The target is the Na-translocating system protein MpsC family protein from Virgibacillus alimentarius.

Target sequence: MLRTSKQKNAIDKREVIRIYNQINQEIYDTGISQQKIEISENSLMIFAVHKRVEALKILRDNYPELVSYGNTALFTEFKAKLKENIEDLTGMNIMSILMDYDAATQHSCDIIYFDKNIQNK

Starting minibinder sequence: QSIRSEVIRLYIKALTAIAAARKSDDDDDDDDDDIEKELSTLASAVKQLIKALKKSGDSDVDDFYLFIATPLLEILEELLQ

Co-folded model of the target and the binder:
């Protein structure tokens, strides 16, 4: 409540955006149209609107196993790269990343849980 | 290791090429030799990765990547006819 000069830096949102966009480009070969980052207590939330691979929509009806296993592998790879890069950036330990994408609206959400409070750093 | 990461990378490239091939059928540029050439190059690369996975792998993880690569090759070959 009282304004105190907290130590700067906790998590640099601009660098998180850069890392997220780099990984998204590497994995999905697409860009991000809208993005928002929220920080709360021990979590970092990344909301984005972006196009993902159109072929997954086209192939879903005819090749459901390919789409299902492929999505799992893509999420696993994205989470691994995100964890590695964010831990390298911050020096902090990530306990969990939860991730989902709504293809109908192109909205995605990543919730990154750290093992400690990240707001007061 | 390197082979598994390459399967994921080729998976994304192949999906992008498949999407481009389907849009070309709907667009005014139906005779794009570049798309067909790209699909053929990707199919060949996926074939080589399948060979490498079968050669190197005795693990359940390599079987999972074969589960991705095998149907991917089938789709690419179907589009090439």
């Amino acid at each position: 409540m009282l304004r105190t000069s907290k130590q700067k830096n906790a998590i640099d949102k601009r660098e998180v955006i850069r890392i997220y966009n780099q990984i998204n480009q590497e994995i999905y070969d697409t860009g991000i149209s809208q993005q928002k980052i929220e920080i709360s207590e021990n979590s970092l939330m990344i909301f984005a609107v972006h196009k993902r691979v159109e072929a997954l929509k086209i192939l879903r009806d005819n090749y459901p196993e390919l789409v299902s296993y492929g999505n799992t592998a893509l999420f696993t790879e994205f989470k691994a790269k995100l964890k590695e890069n964010i831990e390298d950036l911050t020096g902090m330990n990530i306990m969990s990343i939860l991730m989902d994408y709504d293809a109908a609206t192109q909205h995605s959400c990543d919730i990154i849980y750290f093992d400690k409070n990240i707001q007061n750093k | 290791q390197s082979i598994r990461s390459e399967v994921i990378r080729l998976y994304i490239k192949a999906l992008t090429a498949i999407a481009a091939a389907r849009k070309s059928d709907d667009d005014d540029d139906d005779d794009d030799d570049d798309i067909e050439k790209e699909l053929s190059t990707l199919a060949s690369a996926v074939k080589q990765l399948i060979k490498a996975l079968k050669k190197s792998g005795d693990s359940d993880v390599d079987d999972f990547y074969l589960f991705i690569a095998t149907p991917l090759l089938e789709i690419l070959e179907e589009l090439l006819q």

All structures and effects on binding described here are computed predictions, not measurements.

The P71L mutant, set against the starting design, is predicted to be a much stronger binder. In the binder's third helix, P71 touches target L66, whereas leucine reaches both L66 and E65. The binder's first helix also gains contacts, with L15 meeting target L66, A19 meeting L59, and R22 hydrogen-bonding to N62. Leucine offers more nonpolar surface and restores the backbone NH that proline lacks, so both packing and helix geometry may benefit. P71L is carried forward.

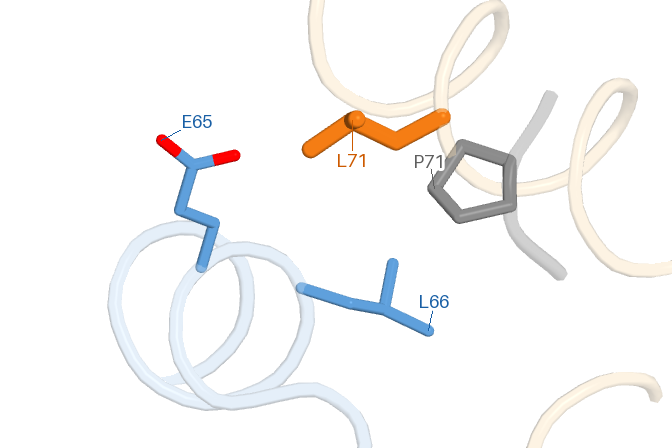
P71L beside target E65 and L66, with the old side chain in gray, the new one in orange and target residues in blue. These views use one predicted model apiece and draw its polar contacts as dashes; a bond that most other predictions lack is treated as absent in the text.

Introducing I8V/I12N into the best design so far sharply decreases its predicted affinity. Both positions lie in the first helix. V8 keeps target L74 and E77 but trades A73 for I27. Binder I12 rests against target V53 and L74, while asparagine leaves them and hydrogen-bonds to the backbone of I27. Binder Y11 also loses target L56. A polar group in this hydrophobic patch is a plausible cause, though this mutant alone cannot separate the two substitutions.

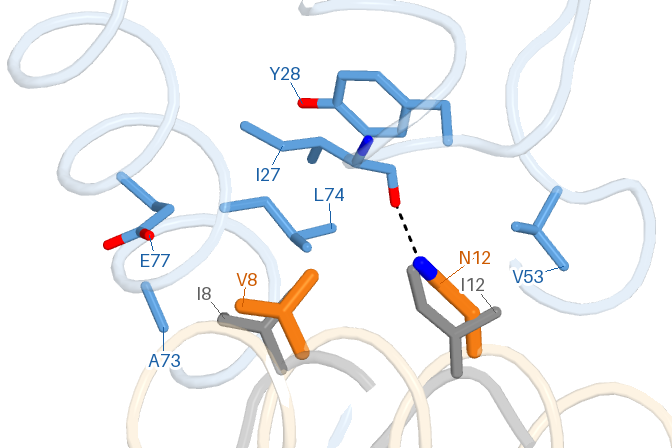
I8V/I12N with target I27, Y28, V53, A73, L74 and E77.

I12N on its own strongly disfavors binding in the model. Asparagine again exchanges the contacts with target V53 and L74 for a hydrogen bond to the I27 backbone, and the bond between binder R22 and target N62 disappears. This substitution is enough to account for the previous result. The new hydrogen bond apparently cannot repay the loss of nonpolar packing, and I12 is retained.

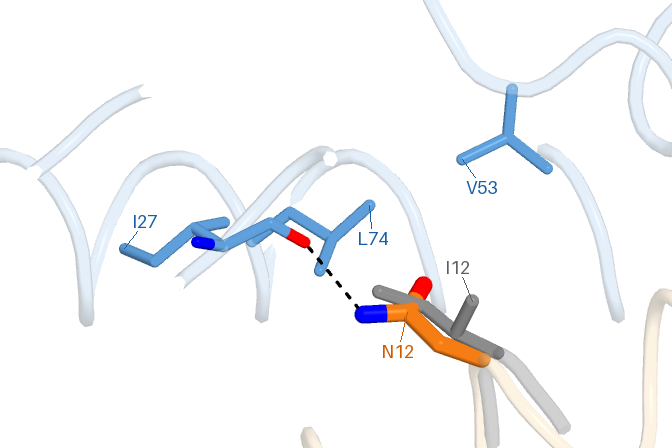
I12N with target I27, V53 and L74.

Grafting I12A/F67R onto the best design so far is predicted to loosen its grip considerably. A12 touches target Y28 in place of V53 and L74, while R67, in the third helix, still lies against target Y69. Binder Y11 loses target L56 and shifts its hydrogen bond from the L66 backbone to N71. Binder L15 loses L66, although R22 and I68 pick up target I58 and G70. The outcome fits a need for hydrophobic bulk at position 12, but the arginine may contribute too.

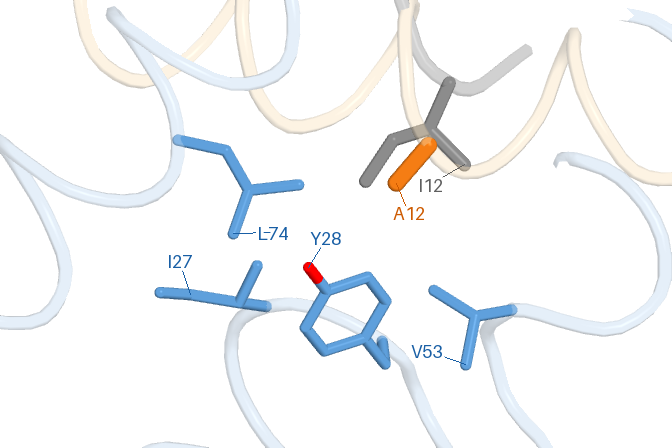
I12A with target I27, Y28, V53 and L74.

Applied to the best design so far, Y65F is predicted to be about neutral for binding. Either ring at this third-helix position contacts target A73, so the tyrosine hydroxyl seems to add little. Binder L15 loses its contact with target A55 at no evident cost. The substitution is not kept.

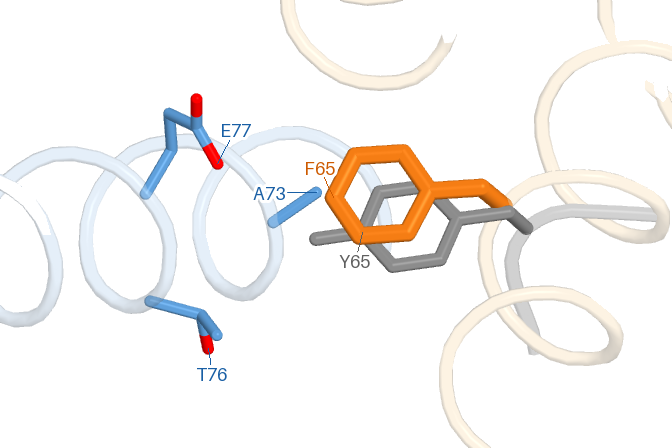
Y65F with target A73, T76 and E77.

The A19L/L72F mutant is expected to be a far weaker binder than the best design so far. Before the change, A19 in the first helix fits against target A55, I58 and L59, and L72 in the third helix meets target L66. The mutant cannot be placed reliably on the target, so its contacts are unknown. Both side chains grow, making crowding a reasonable guess, but either could be responsible.

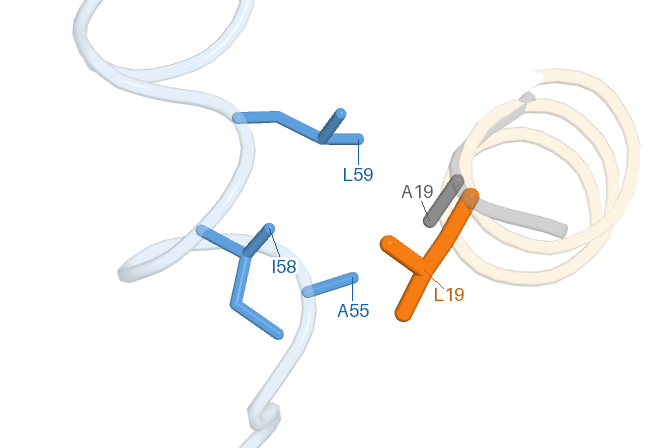
A19L with target A55, I58 and L59.

Introducing I8V/L15I increases the binder's predicted affinity. V8 keeps target A73 and E77 while giving up L74. I15 touches the same target residues as the leucine it replaces, A55, L56, L59 and L66, and binder R22 loses its hydrogen bond to target N62. These contacts do not explain the gain. The β-branched isoleucine may fit the hydrophobic surface better, but neither substitution can be credited separately. Both join P71L in the best design so far.

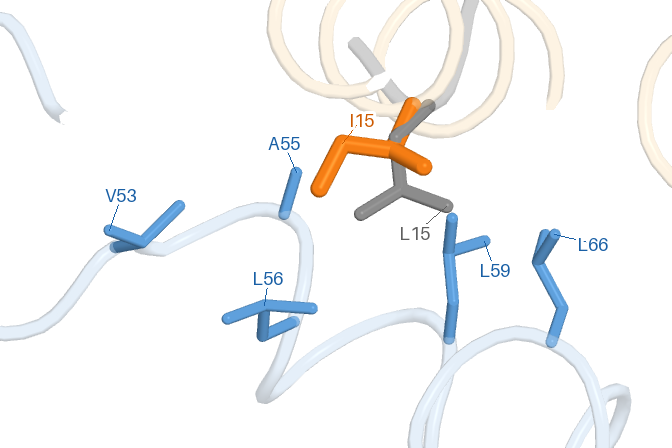
L15I with target V53, A55, L56, L59 and L66.

R4Y, near the start of the first helix, has essentially no influence on computed binding. R4 only grazes target E77, and tyrosine makes no lasting contact with the target. Although arginine and glutamate carry opposite charges, this peripheral pairing appears to be worth little. The design keeps R4.

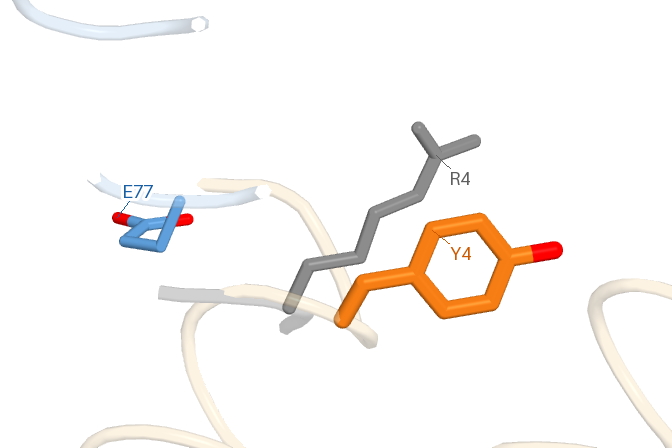
R4Y with target E77.

Grafting R22L onto the best design so far leaves its predicted grip about the same. R22, toward the far end of the first helix, lies against target N62, whereas leucine meets L59 and Y63. One set of contacts seems to stand in for the other, so the added hydrophobicity brings no clear advantage and is not adopted.

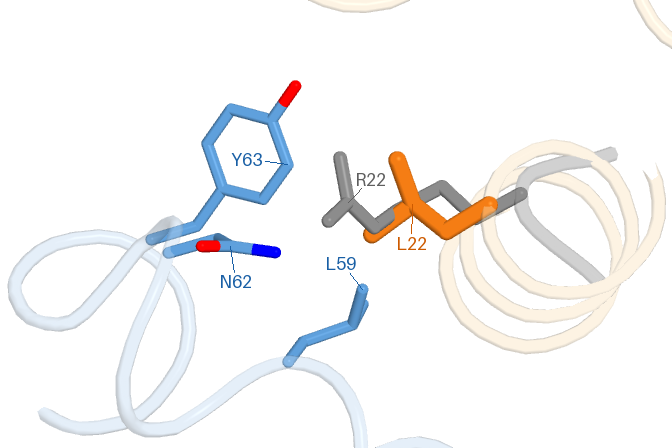
R22L with target L59, N62 and Y63.

A17V is binding-neutral in the model. Neither alanine nor valine at this first-helix position holds a steady contact with the target, which probably explains why the extra bulk makes no difference. A17 stays.

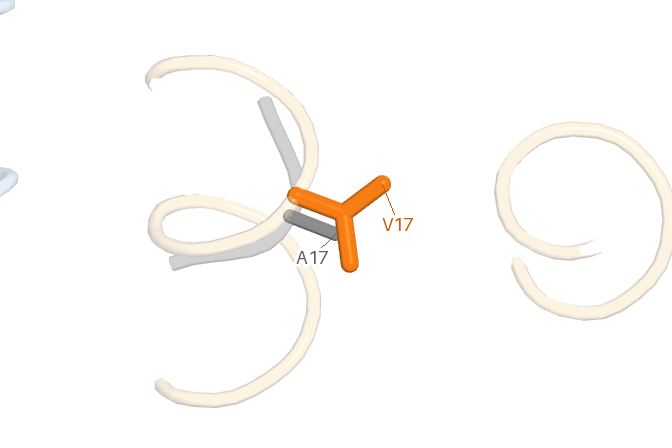
A17V, with no target residue close enough to be drawn.

The Y11F/A19G mutant is predicted to be a weaker binder than the best design so far. F11 preserves the ring's contacts with target L56, L66, G70 and L74, but has no hydroxyl to hydrogen-bond to the L66 backbone. G19 only brushes target L59, where alanine sat against A55, I58 and L59, and binder I15 loses target L66. The missing hydrogen bond, the missing methyl group and glycine's poor helix propensity could each contribute. Neither substitution is kept.

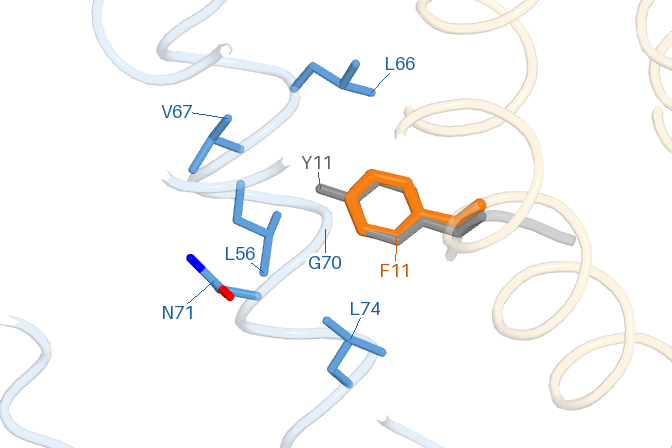
Y11F with target L56, L66, V67, G70, N71 and L74.

Introducing I75F greatly decreases the predicted affinity. I75, in the third helix, contacts target Y63, and phenylalanine keeps that contact while also reaching L66. The contacts alone therefore do not account for the loss. One possibility is that the rigid ring fits poorly near target L66, which other binder side chains already surround. I75 is retained.

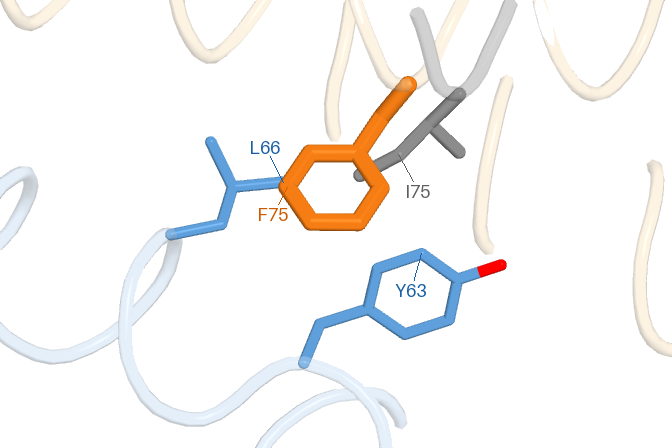
I75F with target Y63 and L66.

R22L/F64L has a roughly neutral influence on modelled binding. L22 touches target Y63 in place of N62. In the third helix, L64 covers the same target residues as phenylalanine, namely Y69, T72 and A73. With R22L already neutral alone, the result suggests that position 64 does not need an aromatic ring. The best design so far is unchanged.

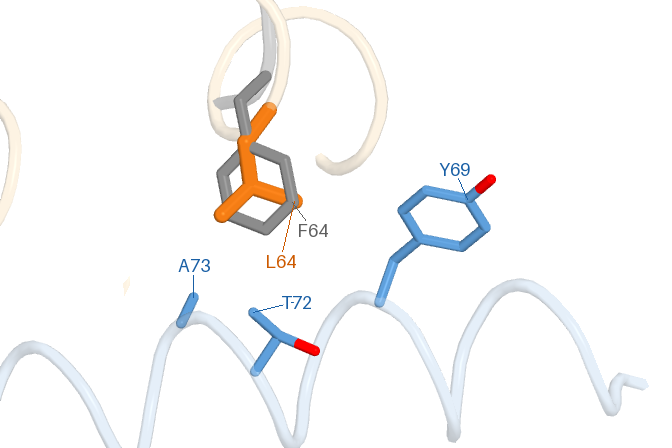
F64L with target Y69, T72 and A73.

Grafting R22L/I68V onto the best design so far makes little difference to its predicted grip. L22 now meets target L59, N62 and Y63, and the shorter V68 in the third helix still reaches target Y69. Binder V8 gains target L74, while binder Y65 touches T76 and hydrogen-bonds to the A73 backbone. These additions bring no computed benefit, and the pair is set aside.

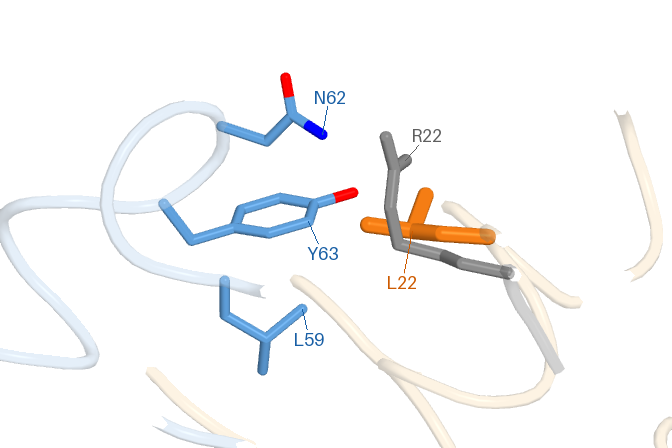
R22L with target L59, N62 and Y63.

Applied again, now to the design carrying I8V/L15I, Y65F is predicted to be binding-neutral. Phenylalanine keeps target A73 and adds T76. Elsewhere, binder S5 hydrogen-bonds to target K81 and V8 contacts L74. The hydroxyl thus appears dispensable in both backgrounds, but removing it offers no gain and Y65 remains.

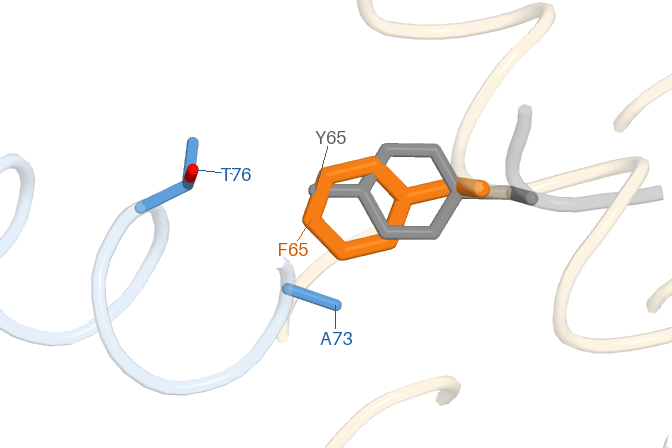
Y65F with target A73 and T76.

The R4E/F67L mutant, compared with the best design so far, is predicted to bind about equally well. E4 loses the faint contact with target E77, and the lack of a penalty for reversing the charge fits a position outside the main interface. L67 lies against target Y69 as phenylalanine did, and binder L71 now reaches Y69 as well. Aliphatic packing seems adequate here, though the pair is not carried forward.

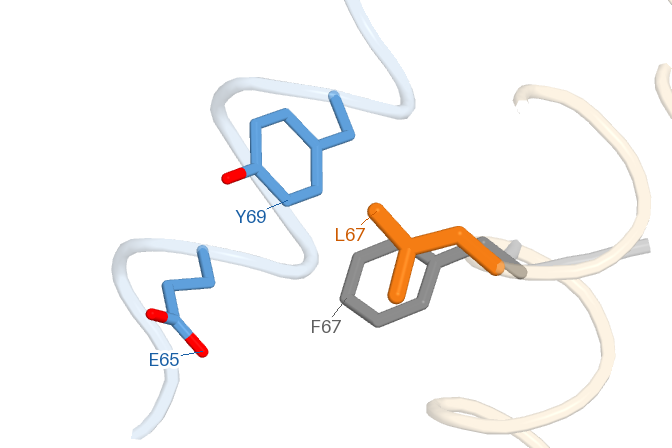
F67L with target E65 and Y69.

Introducing L72F decreases the predicted affinity by a large margin. Phenylalanine still contacts target L66, and the only contact lost is between binder V8 and target A73. As at position 75, a ring near L66 may be too bulky and disturb how the helices sit. L72F could by itself explain the earlier A19L/L72F result, which leaves the effect of A19L unresolved. L72 is retained.

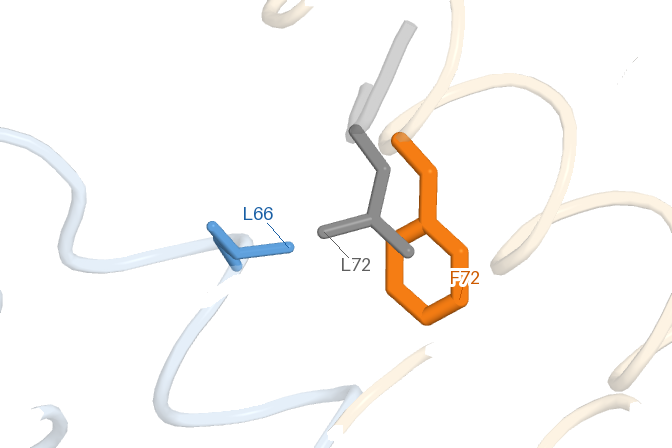
L72F with target L66.

I68V alone has no appreciable influence on predicted binding. Valine preserves the contact with target Y69. As in R22L/I68V, binder V8 gains target L74, and binder Y65 gains T76 and a hydrogen bond to the A73 backbone. Position 68 appears to tolerate a slightly smaller hydrophobic side chain, but the substitution offers no advantage and is not kept.

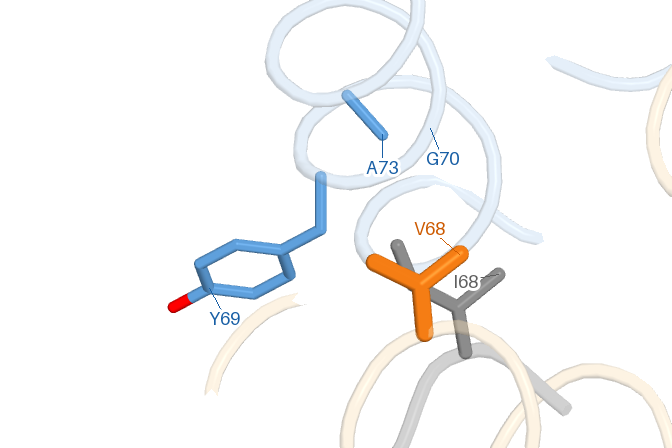
I68V with target Y69, G70 and A73.

The best design overall is I8V/L15I/P71L. It has a confidently modelled interface and is predicted to bind far more strongly than the starting design.

Final sequence: QSIRSEVVRLYIKAITAIAAARKSDDDDDDDDDDIEKELSTLASAVKQLIKALKKSGDSDVDDFYLFIATLLLEILEELLQ

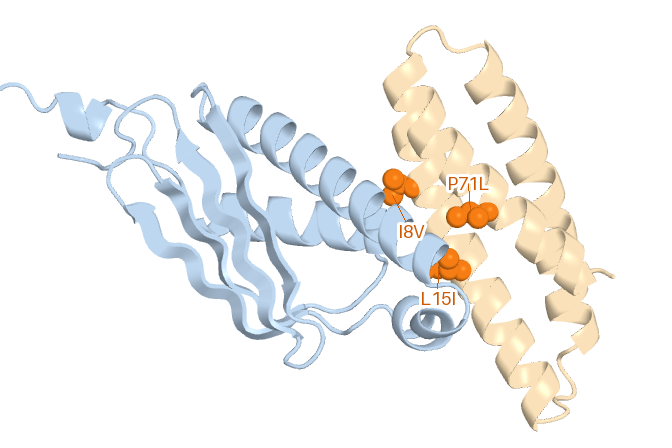
The final complex, with the target in pale blue, the binder in pale orange and the side chains that differ from the start as orange spheres.

The predictions favor a binder whose first and third helices cover the target's largely hydrophobic surface around L56, L59, L66 and L74 with closely fitting side chains. In the first helix, position 12 is best served by a sizeable aliphatic residue, here isoleucine against target L74. Valine at 8 and isoleucine at 15 are favored as a pair. Tyrosine at 11, with its hydrogen bond to the target L66 backbone, and alanine at 19, against target A55, I58 and L59, are worth preserving, although their separate contributions are unknown.

In the third helix, the predictions favor leucine at 71 and 72 beside target L66, and isoleucine at 75 against target Y63. Binder positions 64, 65, 67 and 68, which face target Y69 and A73, accept conservative hydrophobic replacements, and positions 4, 17 and 22 are indifferent to the changes tried. The features to avoid are proline at 71, asparagine and probably alanine at 12, phenylalanine at 72 or 75, and the combination Y11F/A19G. Predicted affinity for this target appears to depend more on the shape of the side chains near L66 and L74 than on adding bulk or extra contacts.